The target is a bacterial CoA-binding domain-containing protein, or possibly a single domain of it. The site is made mostly of loops, and it is rich in arginines, with a few nonpolar side chains among them.

Target sequence: MVENRPAATIRPVYDTLWRMDRESEKIARILRRSQVIAVVGASPRPERPSYLVARYLIGQGFRVIPVRPRVSEVLGRRCYPRLEDIPGNVDIVDVFRRPEACPDVARSAAVIGAGALWLQQGIISDEAAEIAAAAGLDVVMDRCIKVAHREMAR

The starting design, a 63-residue minibinder: RLEELKRRKREYDREYEEEMRRLRRQRRRNGGTSPEDLNAIKRAQMRHRIDVDDLEDEMEELQ

Folding the sequences together gives this model.
């Protein structure tokens, strides 16, 4: 099905589907406009979710910047200890951190003027979302960016 | 310091075990085939993995 459905009215029986369509459109917009993705909580360990997602994003042509204290390199990319240390623009801050750490990450994302804050699958922080939204960032929570990208690219 | 992080990890593990028992009971009550129940289990597993990985990284950073 290639037809788009406008969100002109909200009906109770379709409320969940309507929200999912809007979220998918938001996600597609974010991914289409983005080139530079900072991966916060990056790891050099190949079995970690952050490593596997970062490797996928690199393979899809994104410029991936790993962020983690006391690590010099992940997947051949210079790793920065903090978001504020990254030279240049960041489109997406992709977060693999405990929910309790997410508000601080959101503050750093706001300070550097990132385009979006993305909390990976299993990570929900309403406080981080509020901080990012107040600073004008788009917010995605509880969603794997690799899965979202694959779904968009079909 | 390090001992506090280890205590937090034990607390996360305990909370995870309690949550998984609850979710598995609910899945059994619902016949074991509900997509919502399966998704809730997967979400809890991923959250726990993120929590533990993050704590392990923090402990490495202190050493």
């Amino acid at each position: 099905m290639v037809e788009n459905r406008p969100a002109a009215t909200i009906r109770p029986v379709y409320d969940t589907l309507w929200r999912m369509d809007r979220e998918s459109e938001k996600i597609a917009r974010i991914l289409r406009r983005s080139q530079v993705i900072a991966v916060v909580g990056a790891s050099p360990r190949p079995e970690r979710p952050s490593y596997l997602v970062a490797r996928y994003l690199i393979g899809q042509g994104f410029r991936v910047i790993p962020v983690r204290p006391r690590v010099s390199e992940v997947l051949g990319r210079r790793c920065y200890p903090r978001l504020e240390d990254i030279p240049g623009n960041v489109d997406i801050v992709d977060v693999f951190r405990r929910p309790e750490a997410c508000p601080d990450v959101a503050r750093s994302a706001a300070v550097i003027g990132a385009g979006a804050l993305w909390l990976q699958q299993g990570i929900i922080s309403d406080e981080a979302a509020e901080i990012a939204a107040a600073a004008g960032l788009d917010v995605v929570m509880d969603r794997c960016i690799k899965v979202a990208h694959r779904e968009m690219a079909r | 310091r390090l001992e506090e992080l280890k205590r937090r990890k034990r607390e996360y593990d305990r909370e995870y075990e309690e949550e998984m028992r609850r979710l598995r009971r609910q899945r059994r009550r619902n016949g074991g085939t509900s997509p919502e129940d399966l998704n809730a289990i997967k979400r809890a597993q991923m959250r726990h993995r993120i929590d533990v990985d993050d704590l392990e990284d923090e402990m490495e950073e202190l050493q």

The binder has two helices, and the second makes most of the contacts. Its Ile50 rests on the target's Phe96, Arg97 and Ile123, while its acidic residues face the target's Arg45, Arg48, Arg68, Arg97 and Arg98.

All structures and binding outcomes here come from computation, not measurement. Each round alters the baseline, the best design so far. Changed residues always belong to the binder, and the partners they touch belong to the target.

## Round 1: Position 8

Arg8→Leu replaces a first-helix residue with no steady target contact. Predicted affinity is about the same, and the baseline stays. The leucine finds no partner either, though the binder's Arg43 now packs against the target's Asp142.

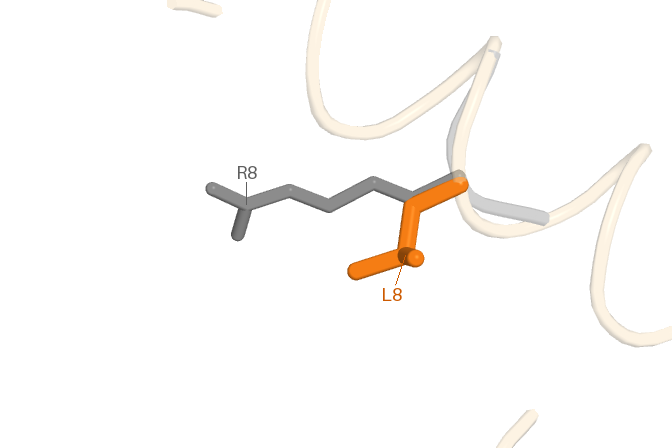
Arg8→Leu, with no target residue near enough to draw; close-ups show old side chains in gray, new ones in orange and target residues in blue. Dashes in these pictures mark polar contacts in a single prediction; the text counts only contacts that most of the models share.

## Round 2: Positions 43 and 55

Arg43→Tyr/Leu55→Asp changes two second-helix residues, one salt-bridged to Asp142 and one resting against Arg98. The variant is a far poorer predicted binder, with no reliable placement on the target. Losing either the charge pair or the nonpolar contact could be responsible.

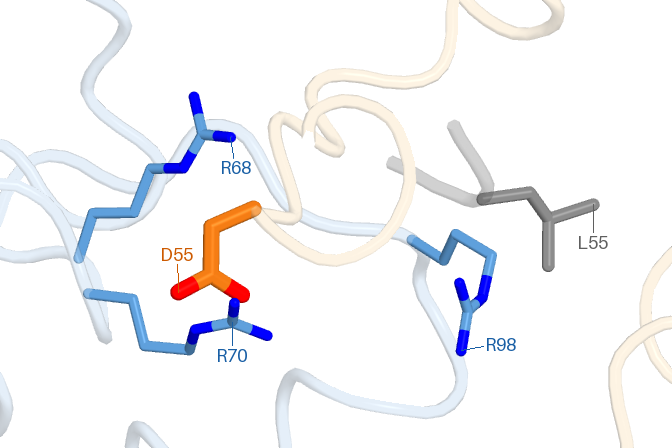
Leu55→Asp, overlaid on the earlier pose, with the target's Arg68, Arg70 and Arg98.

## Round 3: Positions 49 and 58

In Arg49→Lys/Glu58→Arg, the old arginine touches Pro49 and hydrogen-bonds to the backbone of Glu47, and the old glutamate pairs with Arg98. Predicted affinity is higher, and this becomes the baseline.

Lys49 keeps only the proline contact, and Arg58 has no steady partner. The pose shifts, bringing the binder's Met46 onto the target's Phe96 and Ile123 and taking the binder's Tyr12 away from Arg98 and Glu100. The new nonpolar packing may outweigh the lost polar contacts, but neither change can be credited alone.

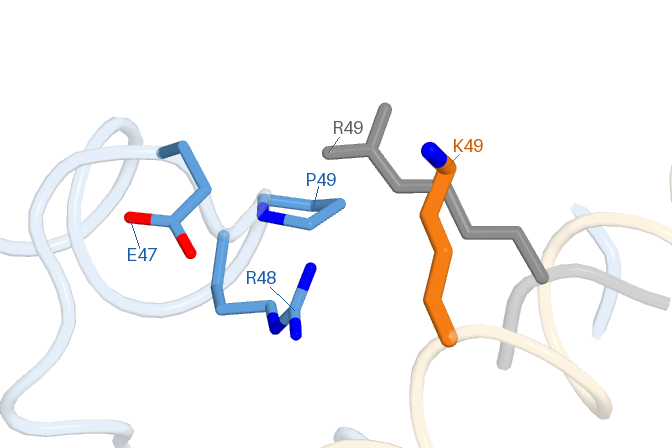
Arg49→Lys beside the target's Glu47, Arg48 and Pro49.

## Round 4: Positions 43, 53 and 54

Next comes Arg43→Leu/Asp53→Glu/Asp54→Phe. In the shifted pose, Arg43 touches Gly122 and Asp54 pairs with Arg68, while Asp53 hydrogen-bonds to Ser43 and forms salt bridges with Arg45, Arg48 and Arg68.

Predicted affinity is far lower, and no convincing complex emerges. Lengthening one acid and swapping its neighbor for a bulky ring plausibly disrupts this polar network, though the leucine may contribute.

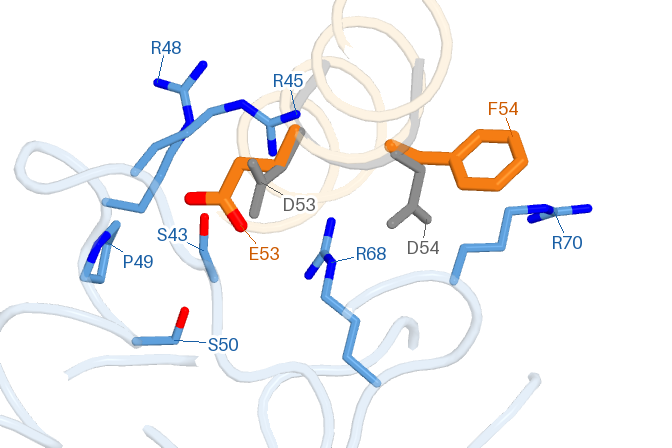
Asp53→Glu/Asp54→Phe, overlaid on the earlier pose, near the target's Ser43, Arg45, Arg48 and Arg68.

## Round 5: Positions 42, 54 and 57

Lys42→Glu/Asp54→Asn/Asp57→Glu alters a lysine lying against Gln121 and two aspartates paired with Arg68, of which Asp57 also reaches Arg45. The result is a poorer predicted binder and is set aside.

Glu42 only grazes Gln121, Asn54 hydrogen-bonds to Arg97, and Glu57 bridges Arg68 and Arg97. The binder's Met46 leaves the target's Phe96 and Ile123. Removing one charge and moving another may weaken the fit to the arginines.

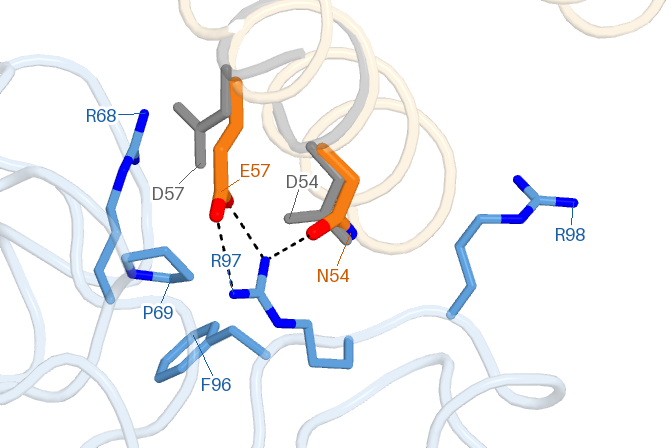
Asp54→Asn/Asp57→Glu, with the old binder overlaid on the new pose, near the target's Arg68, Arg97 and Arg98.

## Round 6: Positions 56, 57 and 60

Glu56→Asp/Asp57→Tyr/Glu60→Trp changes three acids that all pair with Arg45. Glu56 also pairs with Arg48, and Asp57 with Arg68. This is a far poorer predicted binder, lacking a dependable pose. Aromatic rings can stack on arginines, but here they probably cannot make up for two lost negative charges.

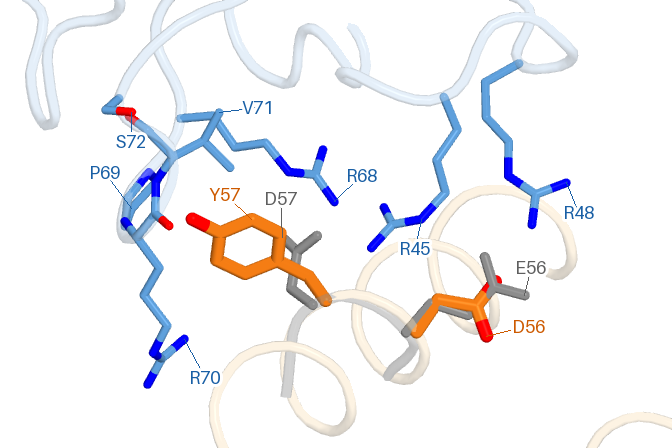
Glu56→Asp/Asp57→Tyr, overlaid on the earlier pose, with the target's Arg45, Arg48 and Arg68.

## Round 7: Positions 42 and 50

Lys42→Glu/Ile50→Leu changes the residue touching Gln121 and the one nestled against Phe96 and Arg97. Predicted affinity falls sharply, and the binder's position becomes uncertain. Leucine is as large as isoleucine but branches farther from the backbone, so it may fit poorly, although this round cannot separate that from the charge reversal.

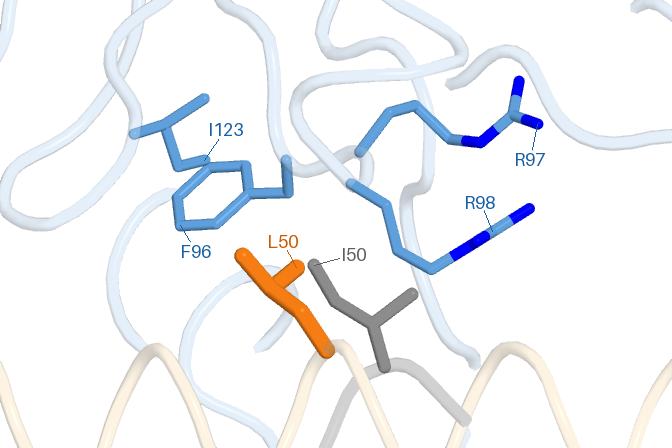
Ile50→Leu among the target's Phe96, Arg97, Arg98 and Ile123.

## Round 8: Position 50

Ile50→Glu puts an acid in place of the side chain packed against Phe96 and Arg97. On its own, it makes a far poorer predicted binder with no trustworthy pose. Despite the nearby arginines, this spot seems to need a nonpolar group, since burying a carboxylate against a phenyl ring strips away its water with little in return.

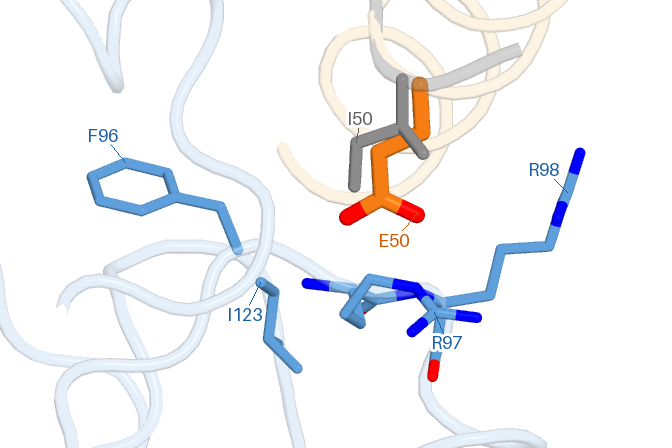
Ile50→Glu, overlaid on the earlier pose, with the target's Phe96, Arg97, Arg98 and Ile123.

## Round 9: Position 57

Asp57→Glu, now alone, adds one carbon to the acid that pairs with Arg45 and Arg68. Predicted affinity is lower, so the aspartate stays.

Glu57 forms salt bridges with Arg68, Arg70 and Arg97, but the binder's Asp53 loses hydrogen bonds to Ser43 and Arg45, and its Met46 slips off Ile123. The longer reach appears to gain partners at the expense of its neighbors' fit.

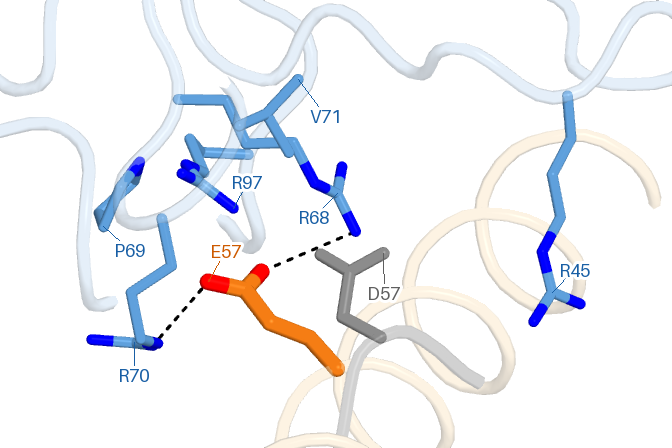
Asp57→Glu near the target's Arg45, Arg68, Arg70 and Arg97.

## Round 10: Position 51

Asp51→Thr puts a small, neutral side chain in place of an acid salt-bridged to Arg98. The variant is a far better predicted binder and takes over as the baseline.

Thr51 packs against Arg98, and the pose shifts again. The binder's Arg8 and Tyr12 engage the target's Glu100, while its Met46 gives up Phe96 and Ile123. In the starting design, Asp51 sat close to the like-charged Glu100, so a neutral residue may let the binder settle there without repulsion.

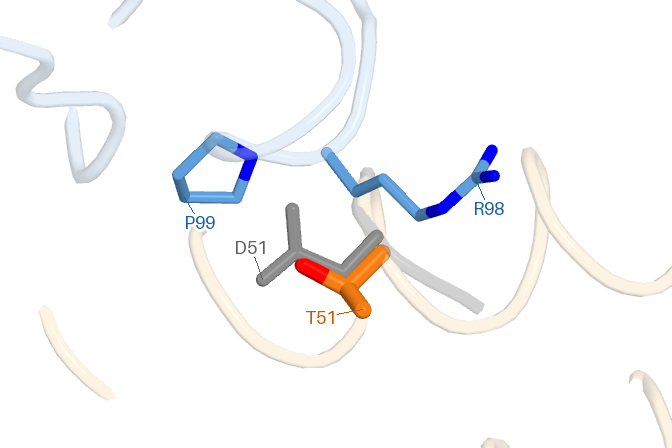
Asp51→Thr, with the old binder overlaid on the new pose, beside the target's Arg98 and Pro99.

## Round 11: Positions 22, 42 and 49

In Arg22→Glu/Lys42→Glu/Lys49→Arg, Arg22 has no steady partner, Lys42 touches Gln121, and Lys49 lies on Pro49 near the like-charged Arg48. Predicted affinity is essentially unchanged, and none of the three is kept.

Glu22 stays out of contact, Glu42 just brushes Gln121, and Arg49 regains its hydrogen bond to the backbone of Glu47. Either basic residue seems acceptable at position 49.

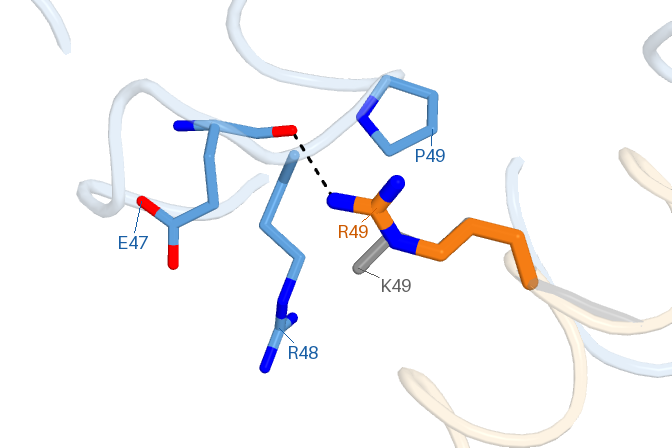
Lys49→Arg with the target's Glu47, Arg48 and Pro49.

## Round 12: Positions 25 and 42

Arg25→Ala/Lys42→Glu combines a first-helix position that has no lasting contact with the lysine on Gln121. The variant is neither a better nor a poorer predicted binder, and the baseline holds.

Ala25 has no partner, and Glu42 again skims Gln121. This tolerance points to Ile50→Leu as the likelier problem in round 7, though the baseline was different then.

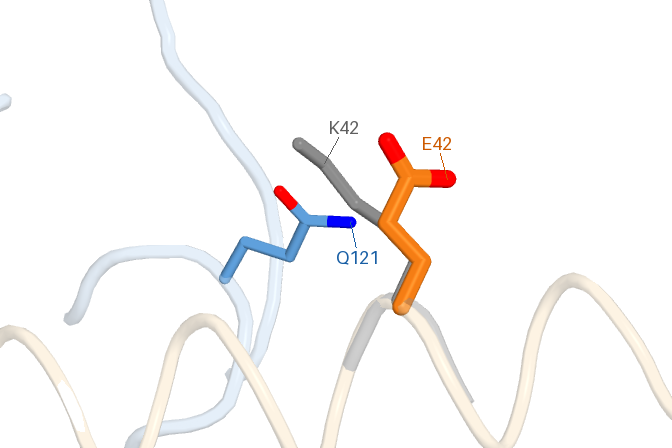
Lys42→Glu next to the target's Gln121.

## Round 13: Positions 55 and 57

Leu55→Tyr/Asp57→Glu enlarges a leucine resting on Arg98 and an aspartate now paired with Arg48 and Arg68. Predicted affinity is much lower.

Tyr55 still touches Arg98, but Glu57 trades Arg48 for Arg97, and the binder's Tyr12 loses its hydrogen bond to Glu100. Glu57 was already unfavorable alone, and the larger ring may add to the mismatch.

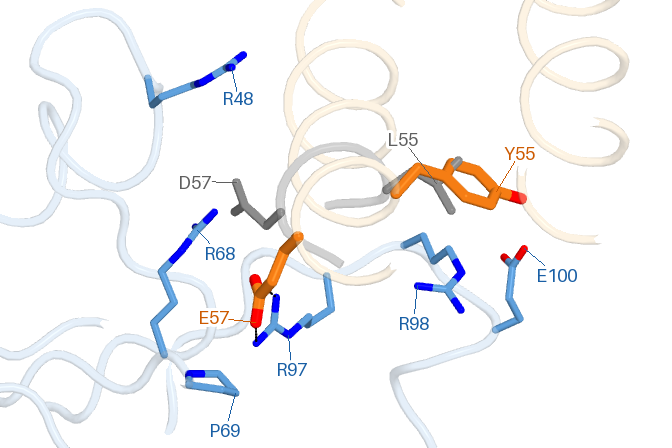
Leu55→Tyr/Asp57→Glu near the target's Arg48, Arg68, Arg97 and Arg98.

## Round 14: Position 28

Arg28→Ala trims a first-helix side chain with no regular target contact. Predicted affinity stays about level, and the change is not adopted. Alanine makes no contact either, as expected for a position away from the interface.

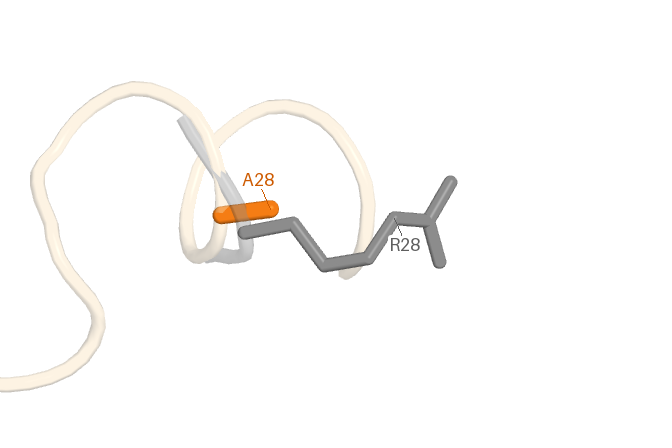
Arg28→Ala, with no target residue close enough to draw.

## Round 15: Positions 42, 53 and 61

Lys42→His/Asp53→Lys/Glu61→Lys changes the Gln121 contact and reverses two charges. Asp53 pairs with Arg48, while Glu61 pairs with Arg68 and lies against Pro69 and Arg70.

The design is a far poorer predicted binder, and its pose cannot be trusted. Two lysines aimed at arginines probably turn attraction into repulsion, though their individual costs are unknown.

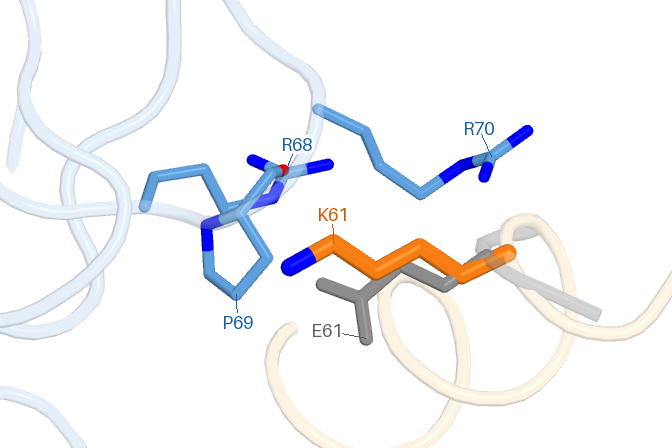
Glu61→Lys, overlaid on the earlier pose, with the target's Arg68, Pro69 and Arg70.

## Round 16: Positions 12, 18 and 42

In Tyr12→Asp/Glu18→Ala/Lys42→Glu, the tyrosine packs against and hydrogen-bonds to Glu100, Glu18 has no steady partner, and Lys42 touches Gln121. Predicted affinity is higher, and all three changes enter the baseline.

Neither Asp12 nor Ala18 holds a target contact, and Glu42 packs against Gln121. The contacts do not explain the gain, and no one change can claim it.

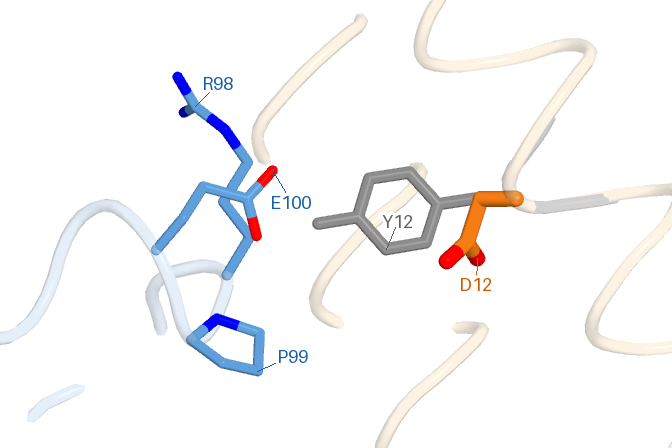
Tyr12→Asp near the target's Arg98, Pro99 and Glu100.

## Round 17: Positions 8, 51 and 57

Arg8→His/Thr51→Arg/Asp57→Ser replaces a salt bridge to Glu100, a packing contact with Arg98, and the acid between Arg48 and Arg68. Predicted affinity drops a long way, so the baseline stands.

His8 loses contact, Arg51 takes up the salt bridge to Glu100, and Ser57 only hydrogen-bonds to Arg68. The binder's Leu55 also leaves Arg98. The new charge pair may not offset a missing acid and a long, positive side chain beside the target's Arg98.

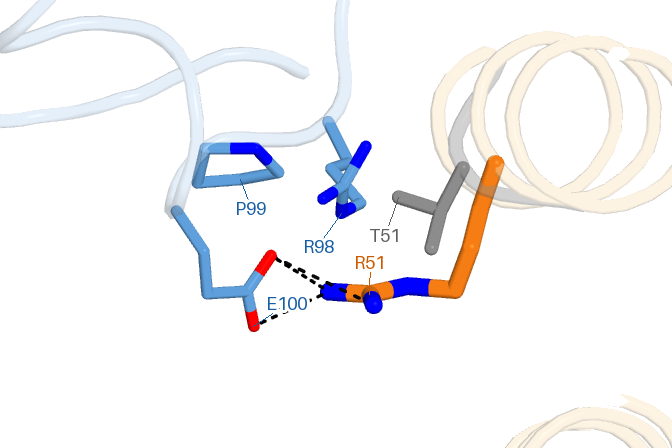
Thr51→Arg with the target's Arg98, Pro99 and Glu100.

## Round 18: Positions 50, 55 and 58

Ile50→Ala/Leu55→Met/Arg58→Lys changes the isoleucine on Phe96, Arg97 and Ile123, the leucine on Arg98, and an arginine near the like-charged Arg68, Arg97 and Arg98. The outcome is a far poorer predicted binder with no credible pose. The gap left by alanine is the likeliest cause, given how sensitive position 50 has been, though the other changes may contribute.

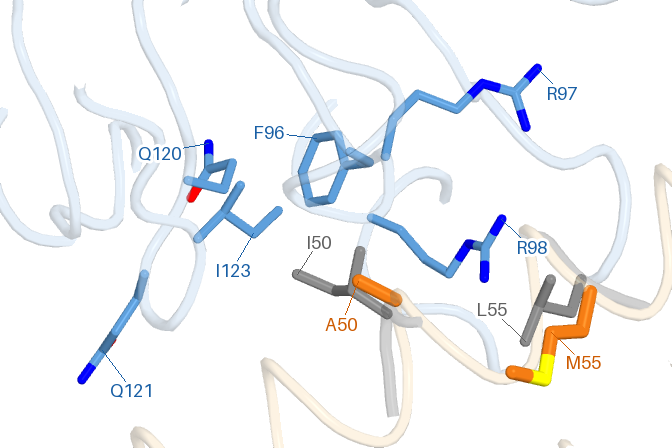
Ile50→Ala/Leu55→Met near the target's Phe96, Arg97, Arg98 and Ile123.

## What this target wants

The best design is the one from round 16, which carries Tyr12→Asp/Glu18→Ala/Lys42→Glu/Arg49→Lys/Asp51→Thr/Glu58→Arg. It is a far better predicted binder than the starting design, and its interface is modelled with confidence.

Final sequence: RLEELKRRKREDDREYEAEMRRLRRQRRRNGGTSPEDLNAIERAQMRHKITVDDLEDRMEELQ

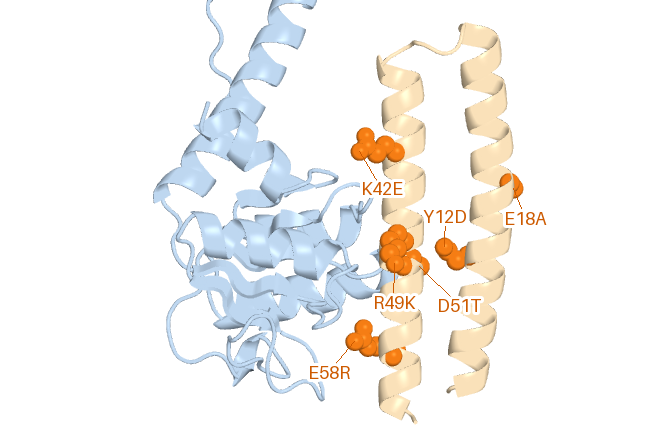
The final complex, with the target in pale blue, the binder in pale orange and side chains that differ from the start as orange spheres.

The predictions favor a helix with a closely fitted nonpolar center. The binder's Ile50 sits on the target's Phe96, Arg97 and Ile123, and every variant that replaces it loses its pose. Beside it, the small, neutral Thr51 and the nonpolar Leu55 rest against the target's Arg98, with threonine clearly preferred over aspartate at 51.

They also favor a row of acids facing the target's arginines: Asp53 against Arg48, Asp54 against Arg97 and Arg98, Asp57 between Arg48 and Arg68, Glu60 against Arg45 and Arg68, and Glu61 against Arg68. Only position 57 is tested alone, and there the shorter acid does better. At the edges, the binder's Arg8 and Arg43 pair with the target's Glu100 and Asp142, while positions 22, 25, 28, 42 and 49 look forgiving.

The things to avoid, by these predictions, are a charge or a different shape at position 50, an acid at 51, and bulky, neutral or positive replacements in the acidic row. An extra salt bridge is no guarantee of higher predicted affinity, because this site seems to reward side chains that fit together in one pose.